Client: My target is the cobalamin biosynthesis protein CbiX from a Gammaproteobacteria bacterium: MRQFKSIIRCKLLNKIRKSLLIVAHGSRKKVSNIEIHQLANNISMKLKSFPIVEACFLEIAEPSIPQGIEICVQKGASEVLIMPYFLAAGRHVIEDIPNIVDNERVKYPGIAITSLPYFGSSPVIVDILKSLAENNI

My starting antibody Fv is: VH: QVQLQESGPGLVKPSETLSLTCTVSGFSDDDYFWHWVRQAPGKGLEWLGVIYYGGATSYNTPFTSRLTISVDTSKNQFSLKLSSVTAADTAVYYCARTGDIVLEHWGQGTLVTVSS VL: EIVLTQSPDFQSVTPKEKVTITCRASQSVLRRLHWYQQKPDQSPKLLIKHVSESVSGIPSRFSGSGSGTDFTLTINSLEAEDAATYYCQQNLAYPYTFGQGTKLEIK

Structure prediction before any mutation:
Amino acid sequence: MRQFKSIIRCKLLNKIRKSLLIVAHGSRKKVSNIEIHQLANNISMKLKSFPIVEACFLEIAEPSIPQGIEICVQKGASEVLIMPYFLAAGRHVIEDIPNIVDNERVKYPGIAITSLPYFGSSPVIVDILKSLAENNI
Amino acid sequence: QVQLQESGPGLVKPSETLSLTCTVSGFSDDDYFWHWVRQAPGKGLEWLGVIYYGGATSYNTPFTSRLTISVDTSKNQFSLKLSSVTAADTAVYYCARTGDIVLEHWGQGTLVTVSS
Amino acid sequence: EIVLTQSPDFQSVTPKEKVTITCRASQSVLRRLHWYQQKPDQSPKLLIKHVSESVSGIPSRFSGSGSGTDFTLTINSLEAEDAATYYCQQNLAYPYTFGQGTKLEIK
């Protein structure tokens, strides 16, 4: 009974494969782009409800946002959540990323592609900054 | 300092499977993308597909049913299999890598002829 | 699929001349447009990345310009060794696509 319910729950979760796509600006400095890939990998190890976590870049570096979405889909995502990894709501957050995502949504009518609020809008940013400032005293 | 080298049979019979291997010196970091590109004699460059860390692939539309790209990190190799070949698949086949940004590193290329 | 159309297909040129090659994309590729040189029996070689960014080891006579859908490769003072086929390439989206190529020959 208990094992059978666990198996059914696993099958339902496997039908809904969520992906998190972290969108950073992209840099000519390779180490900066590597940090974003490492962030995605670290999140993947801690975030079990998202079997797919990928990094992508608005400019310069690969994968681009369209490439990142396709990678998630090829890995079996039925849902792609876009996380703009930006501290402030500038042109990239307000215009560039939404425009690219809207264009890509047409290519994947069976996939739910949703933009999350950008990272810097999180209410916990204040607590993070407080913790960092106090640990350097 | 990264070098790529294609290897495999130069002649393949129609309806059989074309199989190539790319050996990579300096195979390291998980953030690289590995590509196959081909060029029919006298023609332009045609992108076939890509594989990256974790085994995700994307194939050019005409090849989605016939193409398999795979990687063996223990041997510093990635490979291409193209099934059901015809004379139209005669080409020079290149392996290539996206370095930091773009297709920066290319193998020397290997000609594969599809003929009876 | 993003189609790249180059112009011209072929050009016979005299050394020291300025040469321009154009590439038009069927939709915006932003600045994700690159140029390659291919000499006979050789692999493609990256010349210009991200529209106009120089590549180490490439002579300064090669330059690129444009944005969005319209791009140009310029060779300011052609040298005999520049006889080759030139390709533009986009990496905004899979599949990657190349222009059909522009062949330059020395007269």

What does the site look like?

Consultant: It centres on target residues F57 to S64, mostly loop, and the following helix, with R28 and K30 to one side. Antibody residues are marked HC (heavy chain) or LC (light chain) and numbered sequentially along each chain; unmarked residues are the target's. All structures and effects on binding here are a prediction model's presumably reasonable guesses, not measurements.

Client: What does LC Y94N do?

Consultant: In CDR-L3, LC Y94 rests against target Q67 and E70. The mutant ranks lower, so the starting design remains the current lead. No reliable pose emerges; in these surroundings, the ring may help steady the interface.

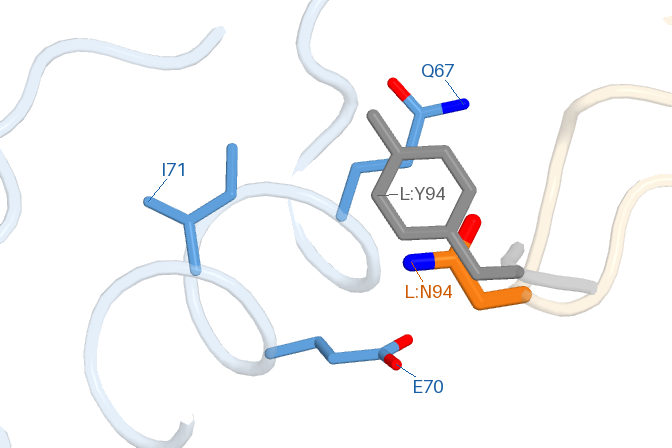
LC Y94N near target Q67, E70 and I71, with the old side chain gray, the new one orange and target residues blue. These views use one predicted model apiece and draw its polar contacts as dashes; the description keeps to bonds found in a majority of the models.

Client: How about LC R32G?

Consultant: This CDR-L1 arginine hydrogen-bonds to the target backbone at F57, L58 and A61, and lies against E59 and S64. Glycine is predicted to impair binding. The resulting pose is uncertain, probably because no side chain remains to hold that backbone.

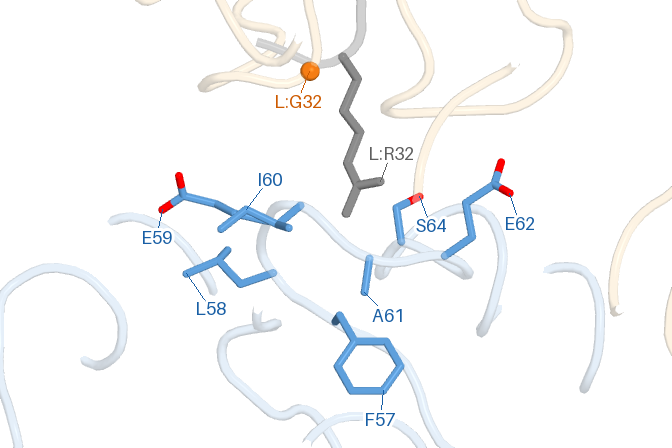
LC R32G beside target F57 to E62 and S64.

Client: And LC Y96R?

Consultant: The CDR-L3 tyrosine hydrogen-bonds to target E62 and Q67. This mutant ranks higher and becomes the current lead. Arginine trades those bonds for a salt bridge with E62, and that charge pairing likely drives the gain. Nearby, HC F33 gains contact with E62 and HC I101 with A61, while HC T98 loses its hydrogen bond to E62.

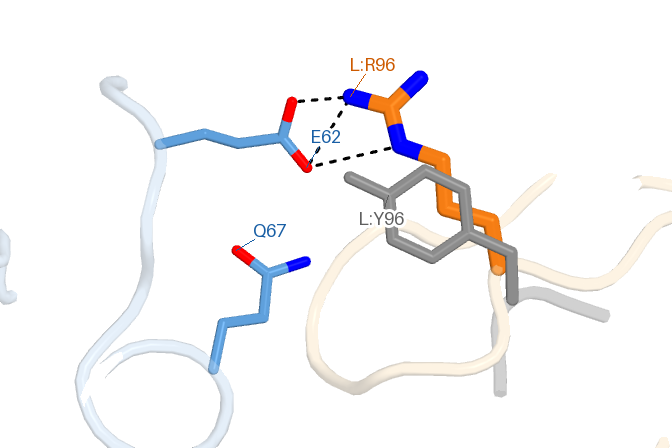
LC Y96R with target E62 and Q67.

Client: What happens with LC R32S?

Consultant: It replaces the arginine that bonds to the backbone of target F57, L58 and A61. The result is a far poorer predicted binder, with no dependable pose. Like glycine, serine presumably cannot span those backbone groups, though the contacts don't explain its larger penalty.

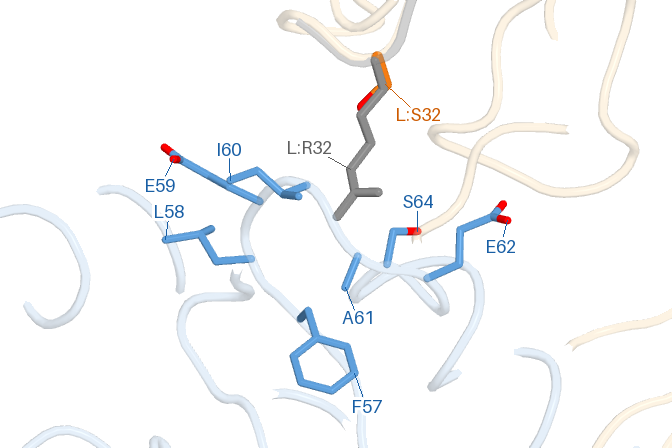
LC R32S beside target F57 to E62 and S64.

Client: What about HC F33N?

Consultant: In the current lead, this CDR-H1 ring sits against target E62 and P63. The mutation is expected to hurt. Asparagine keeps no lasting target contact, probably being too small and polar to replace the ring's packing.

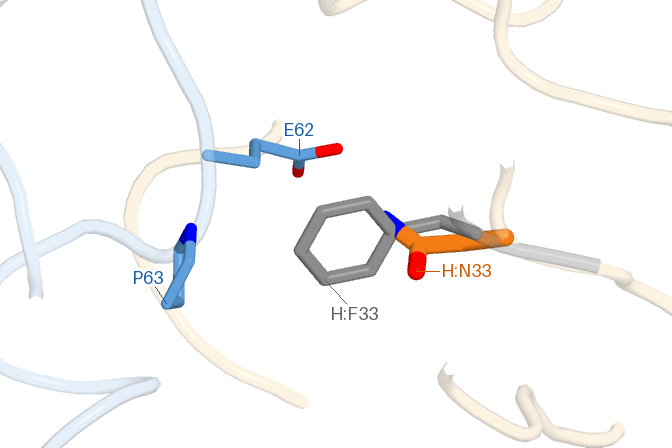
HC F33N with target E62 and P63.

Client: And HC D31S?

Consultant: HC D31, also in CDR-H1, touches target I34. Predicted binding is about the same, so the mutation is not kept. Serine has no stable target contact, but HC Y53 gains a hydrogen bond to target H37, which may compensate.

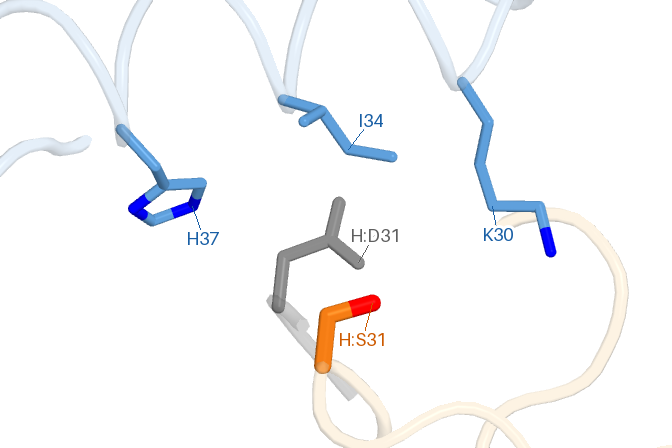
HC D31S with target K30, I34 and H37.

Client: How does LC A93D fare?

Consultant: This CDR-L3 alanine only grazes target P66 and Q67. The mutant ranks about level and is set aside. Aspartate meets P66 and forms a salt bridge with K107, but lies near the like charges of E70 and E104. The pose shifts, and HC I101 loses I60 and A61. Gains and costs plausibly cancel.

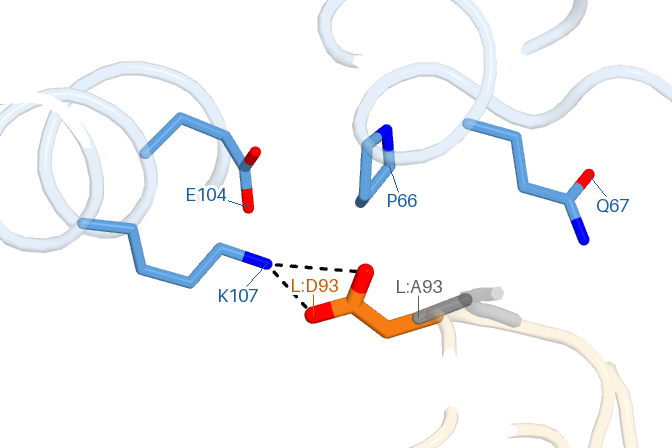
LC A93D among target P66, Q67, E104 and K107.

Client: What does LC L92I do?

Consultant: LC L92, in CDR-L3, leans on target P66 while its backbone hydrogen-bonds to S64. Isoleucine ranks lower. The backbone bond survives but the P66 packing goes, suggesting that a side chain branching so near the backbone fits poorly.

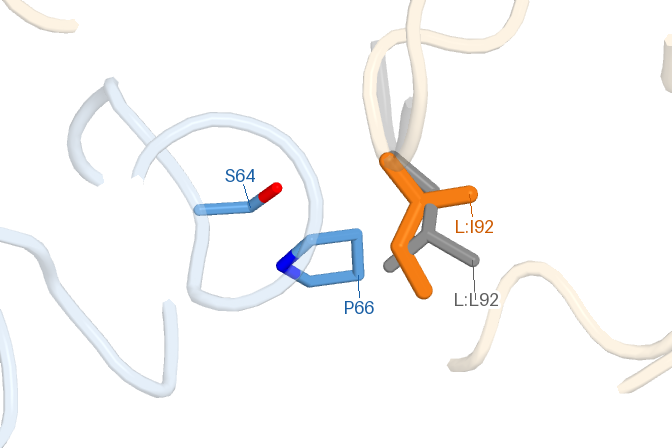
LC L92I with target S64 and P66.

Client: And LC L92F?

Consultant: It changes the same leucine, with its S64 bond and P66 contact. Phenylalanine is predicted to improve binding and joins LC Y96R in the current lead. Both contacts persist, so they alone don't explain the gain; a flat aromatic face may cover the proline better.

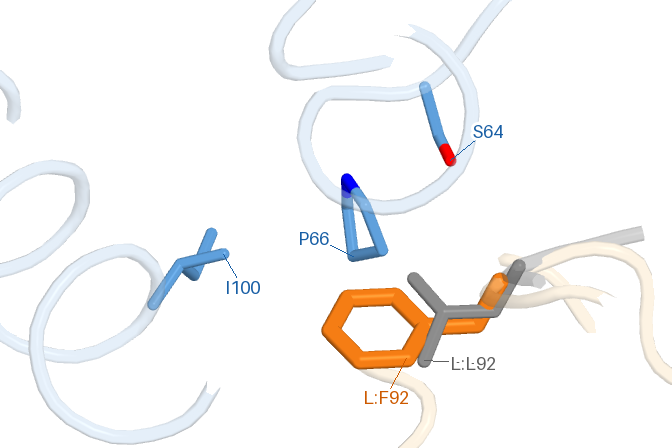
LC L92F with target S64, P66 and I100.

Client: What about HC D100R?

Consultant: This CDR-H3 aspartate now lies against target K30 and A61. The mutant is a poorer predicted binder. Arginine finds no steady partner on the target, perhaps because a long, positive side chain is unwelcome near R28 and K30.

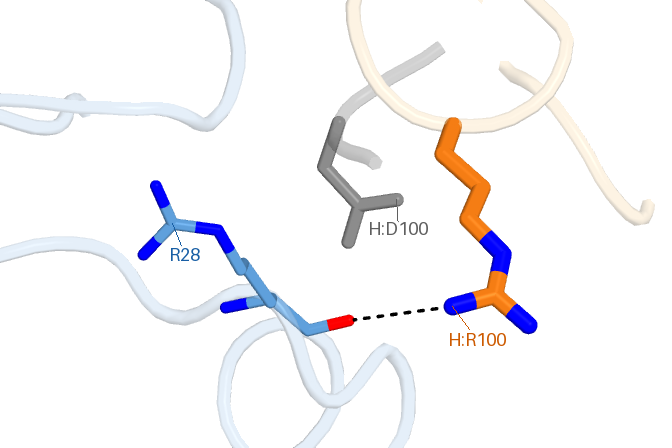
HC D100R with target R28.

Client: How about LC F92V?

Consultant: The phenylalanine covers target P66 and bonds to S64 through its backbone. Valine ranks far lower. Only the backbone bond remains, as with isoleucine. Both branch at the beta carbon, and valine is shorter still, so reaching P66 appears to matter.

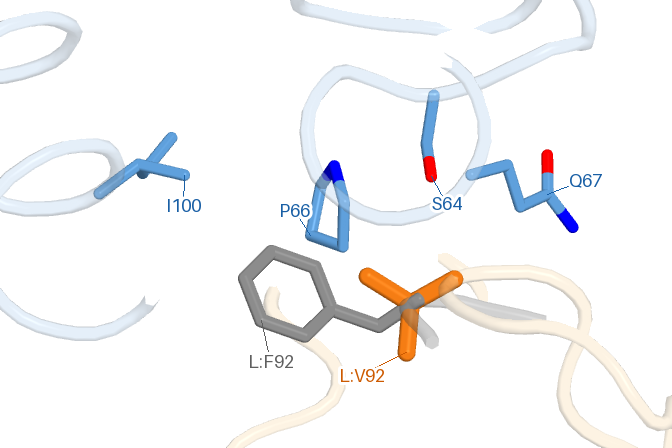
LC F92V with target S64, P66, Q67 and I100.

Client: And HC S58R?

Consultant: This CDR-H2 serine hydrogen-bonds to target E70. Arginine is expected to hurt binding. It does lie against E70 and form a salt bridge, so the contacts don't account for the loss. Confining a long, flexible side chain may cost more than the pairing returns.

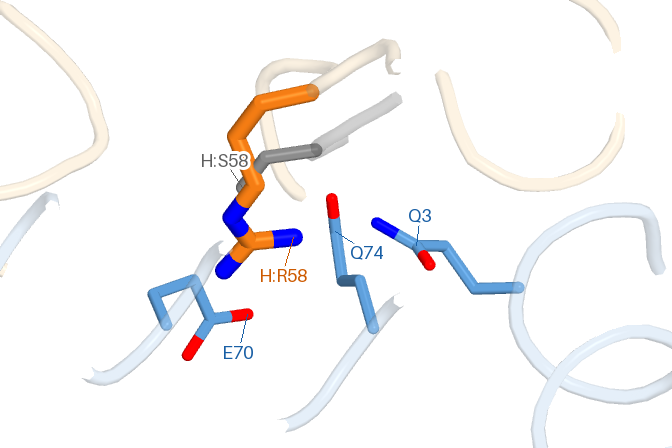
HC S58R with target Q3, E70 and Q74.

Client: What happens with HC D100V?

Consultant: Here again is the aspartate touching target K30 and A61. The ranking hardly moves, and the current lead stays. Valine merely brushes R28. The aspartate therefore seems dispensable, and arginine's penalty more likely reflects its own charge or bulk.

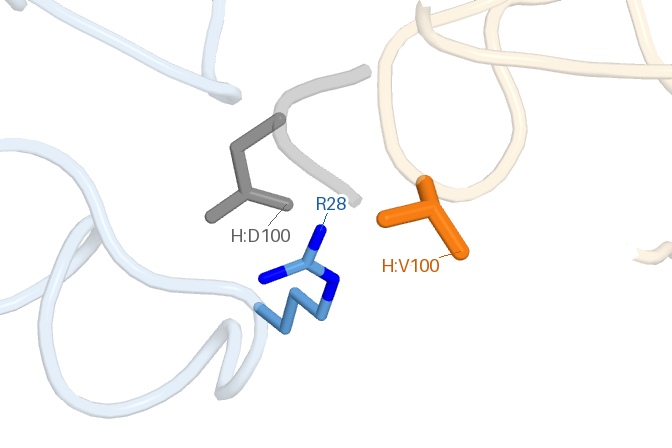
HC D100V with target R28.

Client: What about HC A56L together with HC I101G?

Consultant: HC A56 in CDR-H2 just reaches target K75, and HC I101 in CDR-H3 now only skims S27 and R28. The pair is expected to help, and both enter the current lead. Leucine settles against I71 and K75, while glycine lightly touches I60 and E62. The backbone of HC T57 gains a hydrogen bond to Q74, although HC F33 loses its packing with P63 and LC N91 with E62. Leucine may add nonpolar contact and glycine may relieve crowding, but neither can be credited alone.

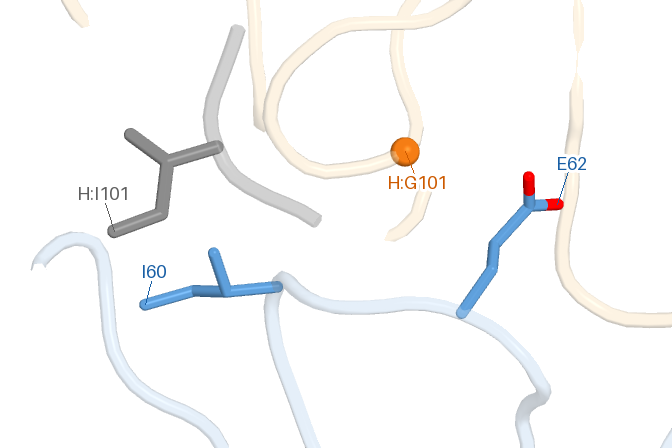
HC I101G with target I60 and E62.

Client: How does LC Y94N fare in this design?

Consultant: The tyrosine still rests on target Q67 and E70. This time the mutant is a better predicted binder and becomes the current lead. Asparagine hydrogen-bonds to E70, and HC D31 gains a salt bridge with K30. The intervening mutations may support the pose enough for a small polar group to replace the ring, though which of them matters is unresolved.

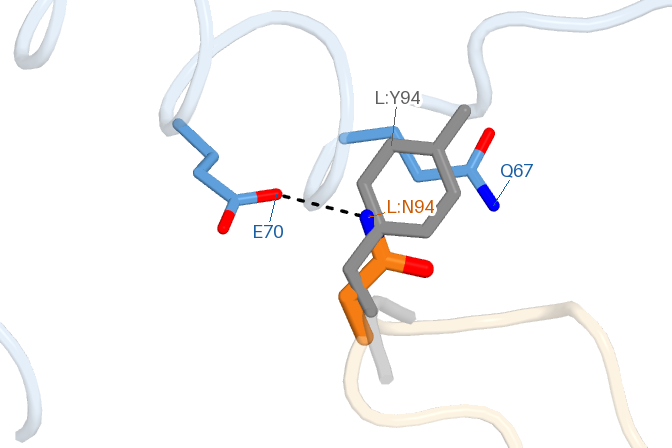
LC Y94N with target Q67 and E70.

Client: And HC F33Y with LC V51A?

Consultant: By now HC F33 only brushes target E62, and LC V51 in CDR-L2 has no consistent target contact. Predicted binding is essentially unchanged, so neither is kept. Tyrosine grazes E62 and P63, alanine makes no lasting contact, and the salt bridge from HC D31 to K30 disappears. Both positions seem peripheral in this design.

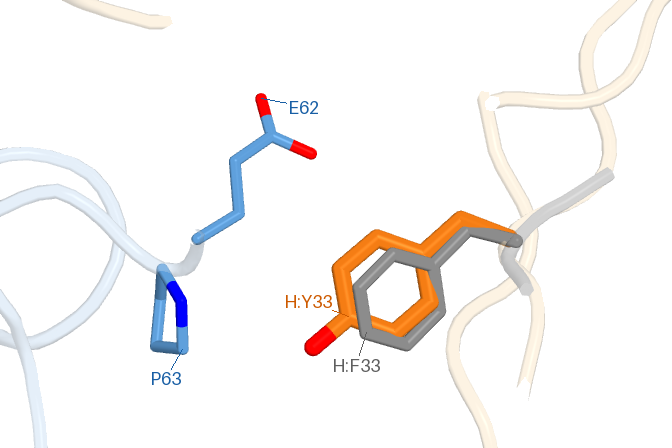
HC F33Y with target E62 and P63.

Client: Which design comes out best overall?

Consultant: The one carrying HC A56L, HC I101G, LC L92F, LC Y94N and LC Y96R. It ranks far higher than the start, and its interface is predicted with confidence: VH: QVQLQESGPGLVKPSETLSLTCTVSGFSDDDYFWHWVRQAPGKGLEWLGVIYYGGLTSYNTPFTSRLTISVDTSKNQFSLKLSSVTAADTAVYYCARTGDGVLEHWGQGTLVTVSS VL: EIVLTQSPDFQSVTPKEKVTITCRASQSVLRRLHWYQQKPDQSPKLLIKHVSESVSGIPSRFSGSGSGTDFTLTINSLEAEDAATYYCQQNFANPRTFGQGTKLEIK

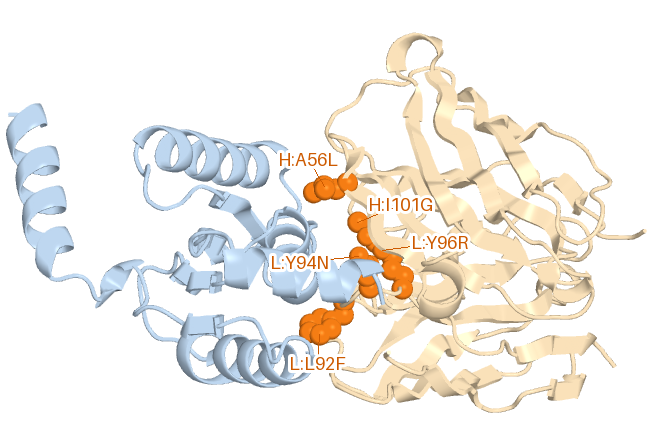
The whole final complex, with the target pale blue, the binder pale orange and side chains that differ from the start as orange spheres.

Client: So what does this target want from a binder?

Consultant: On the target loop, the predictions favor two arginines: LC R32 to bond the backbone of F57, L58 and A61, and LC R96 to pair with E62. They prefer an aromatic side chain at LC 92, which covers P66 and, in the final design, I100.

Along the helix, they favor small hydrogen-bonding partners for E70: HC S58 and, only in the later background, LC N94. Leucine at HC 56, against K75, is favored together with glycine at HC 101. LC H50 on I60, LC E53 on R28 and LC N91 on E62 also form part of the modelled interface, but are untested.

The predictions argue against tiny residues at LC 32, beta-branched ones at LC 92, arginine at HC 58 or HC 100, and removing the HC F33 ring while it lies against the loop. A new salt bridge alone is no assurance of better predicted binding.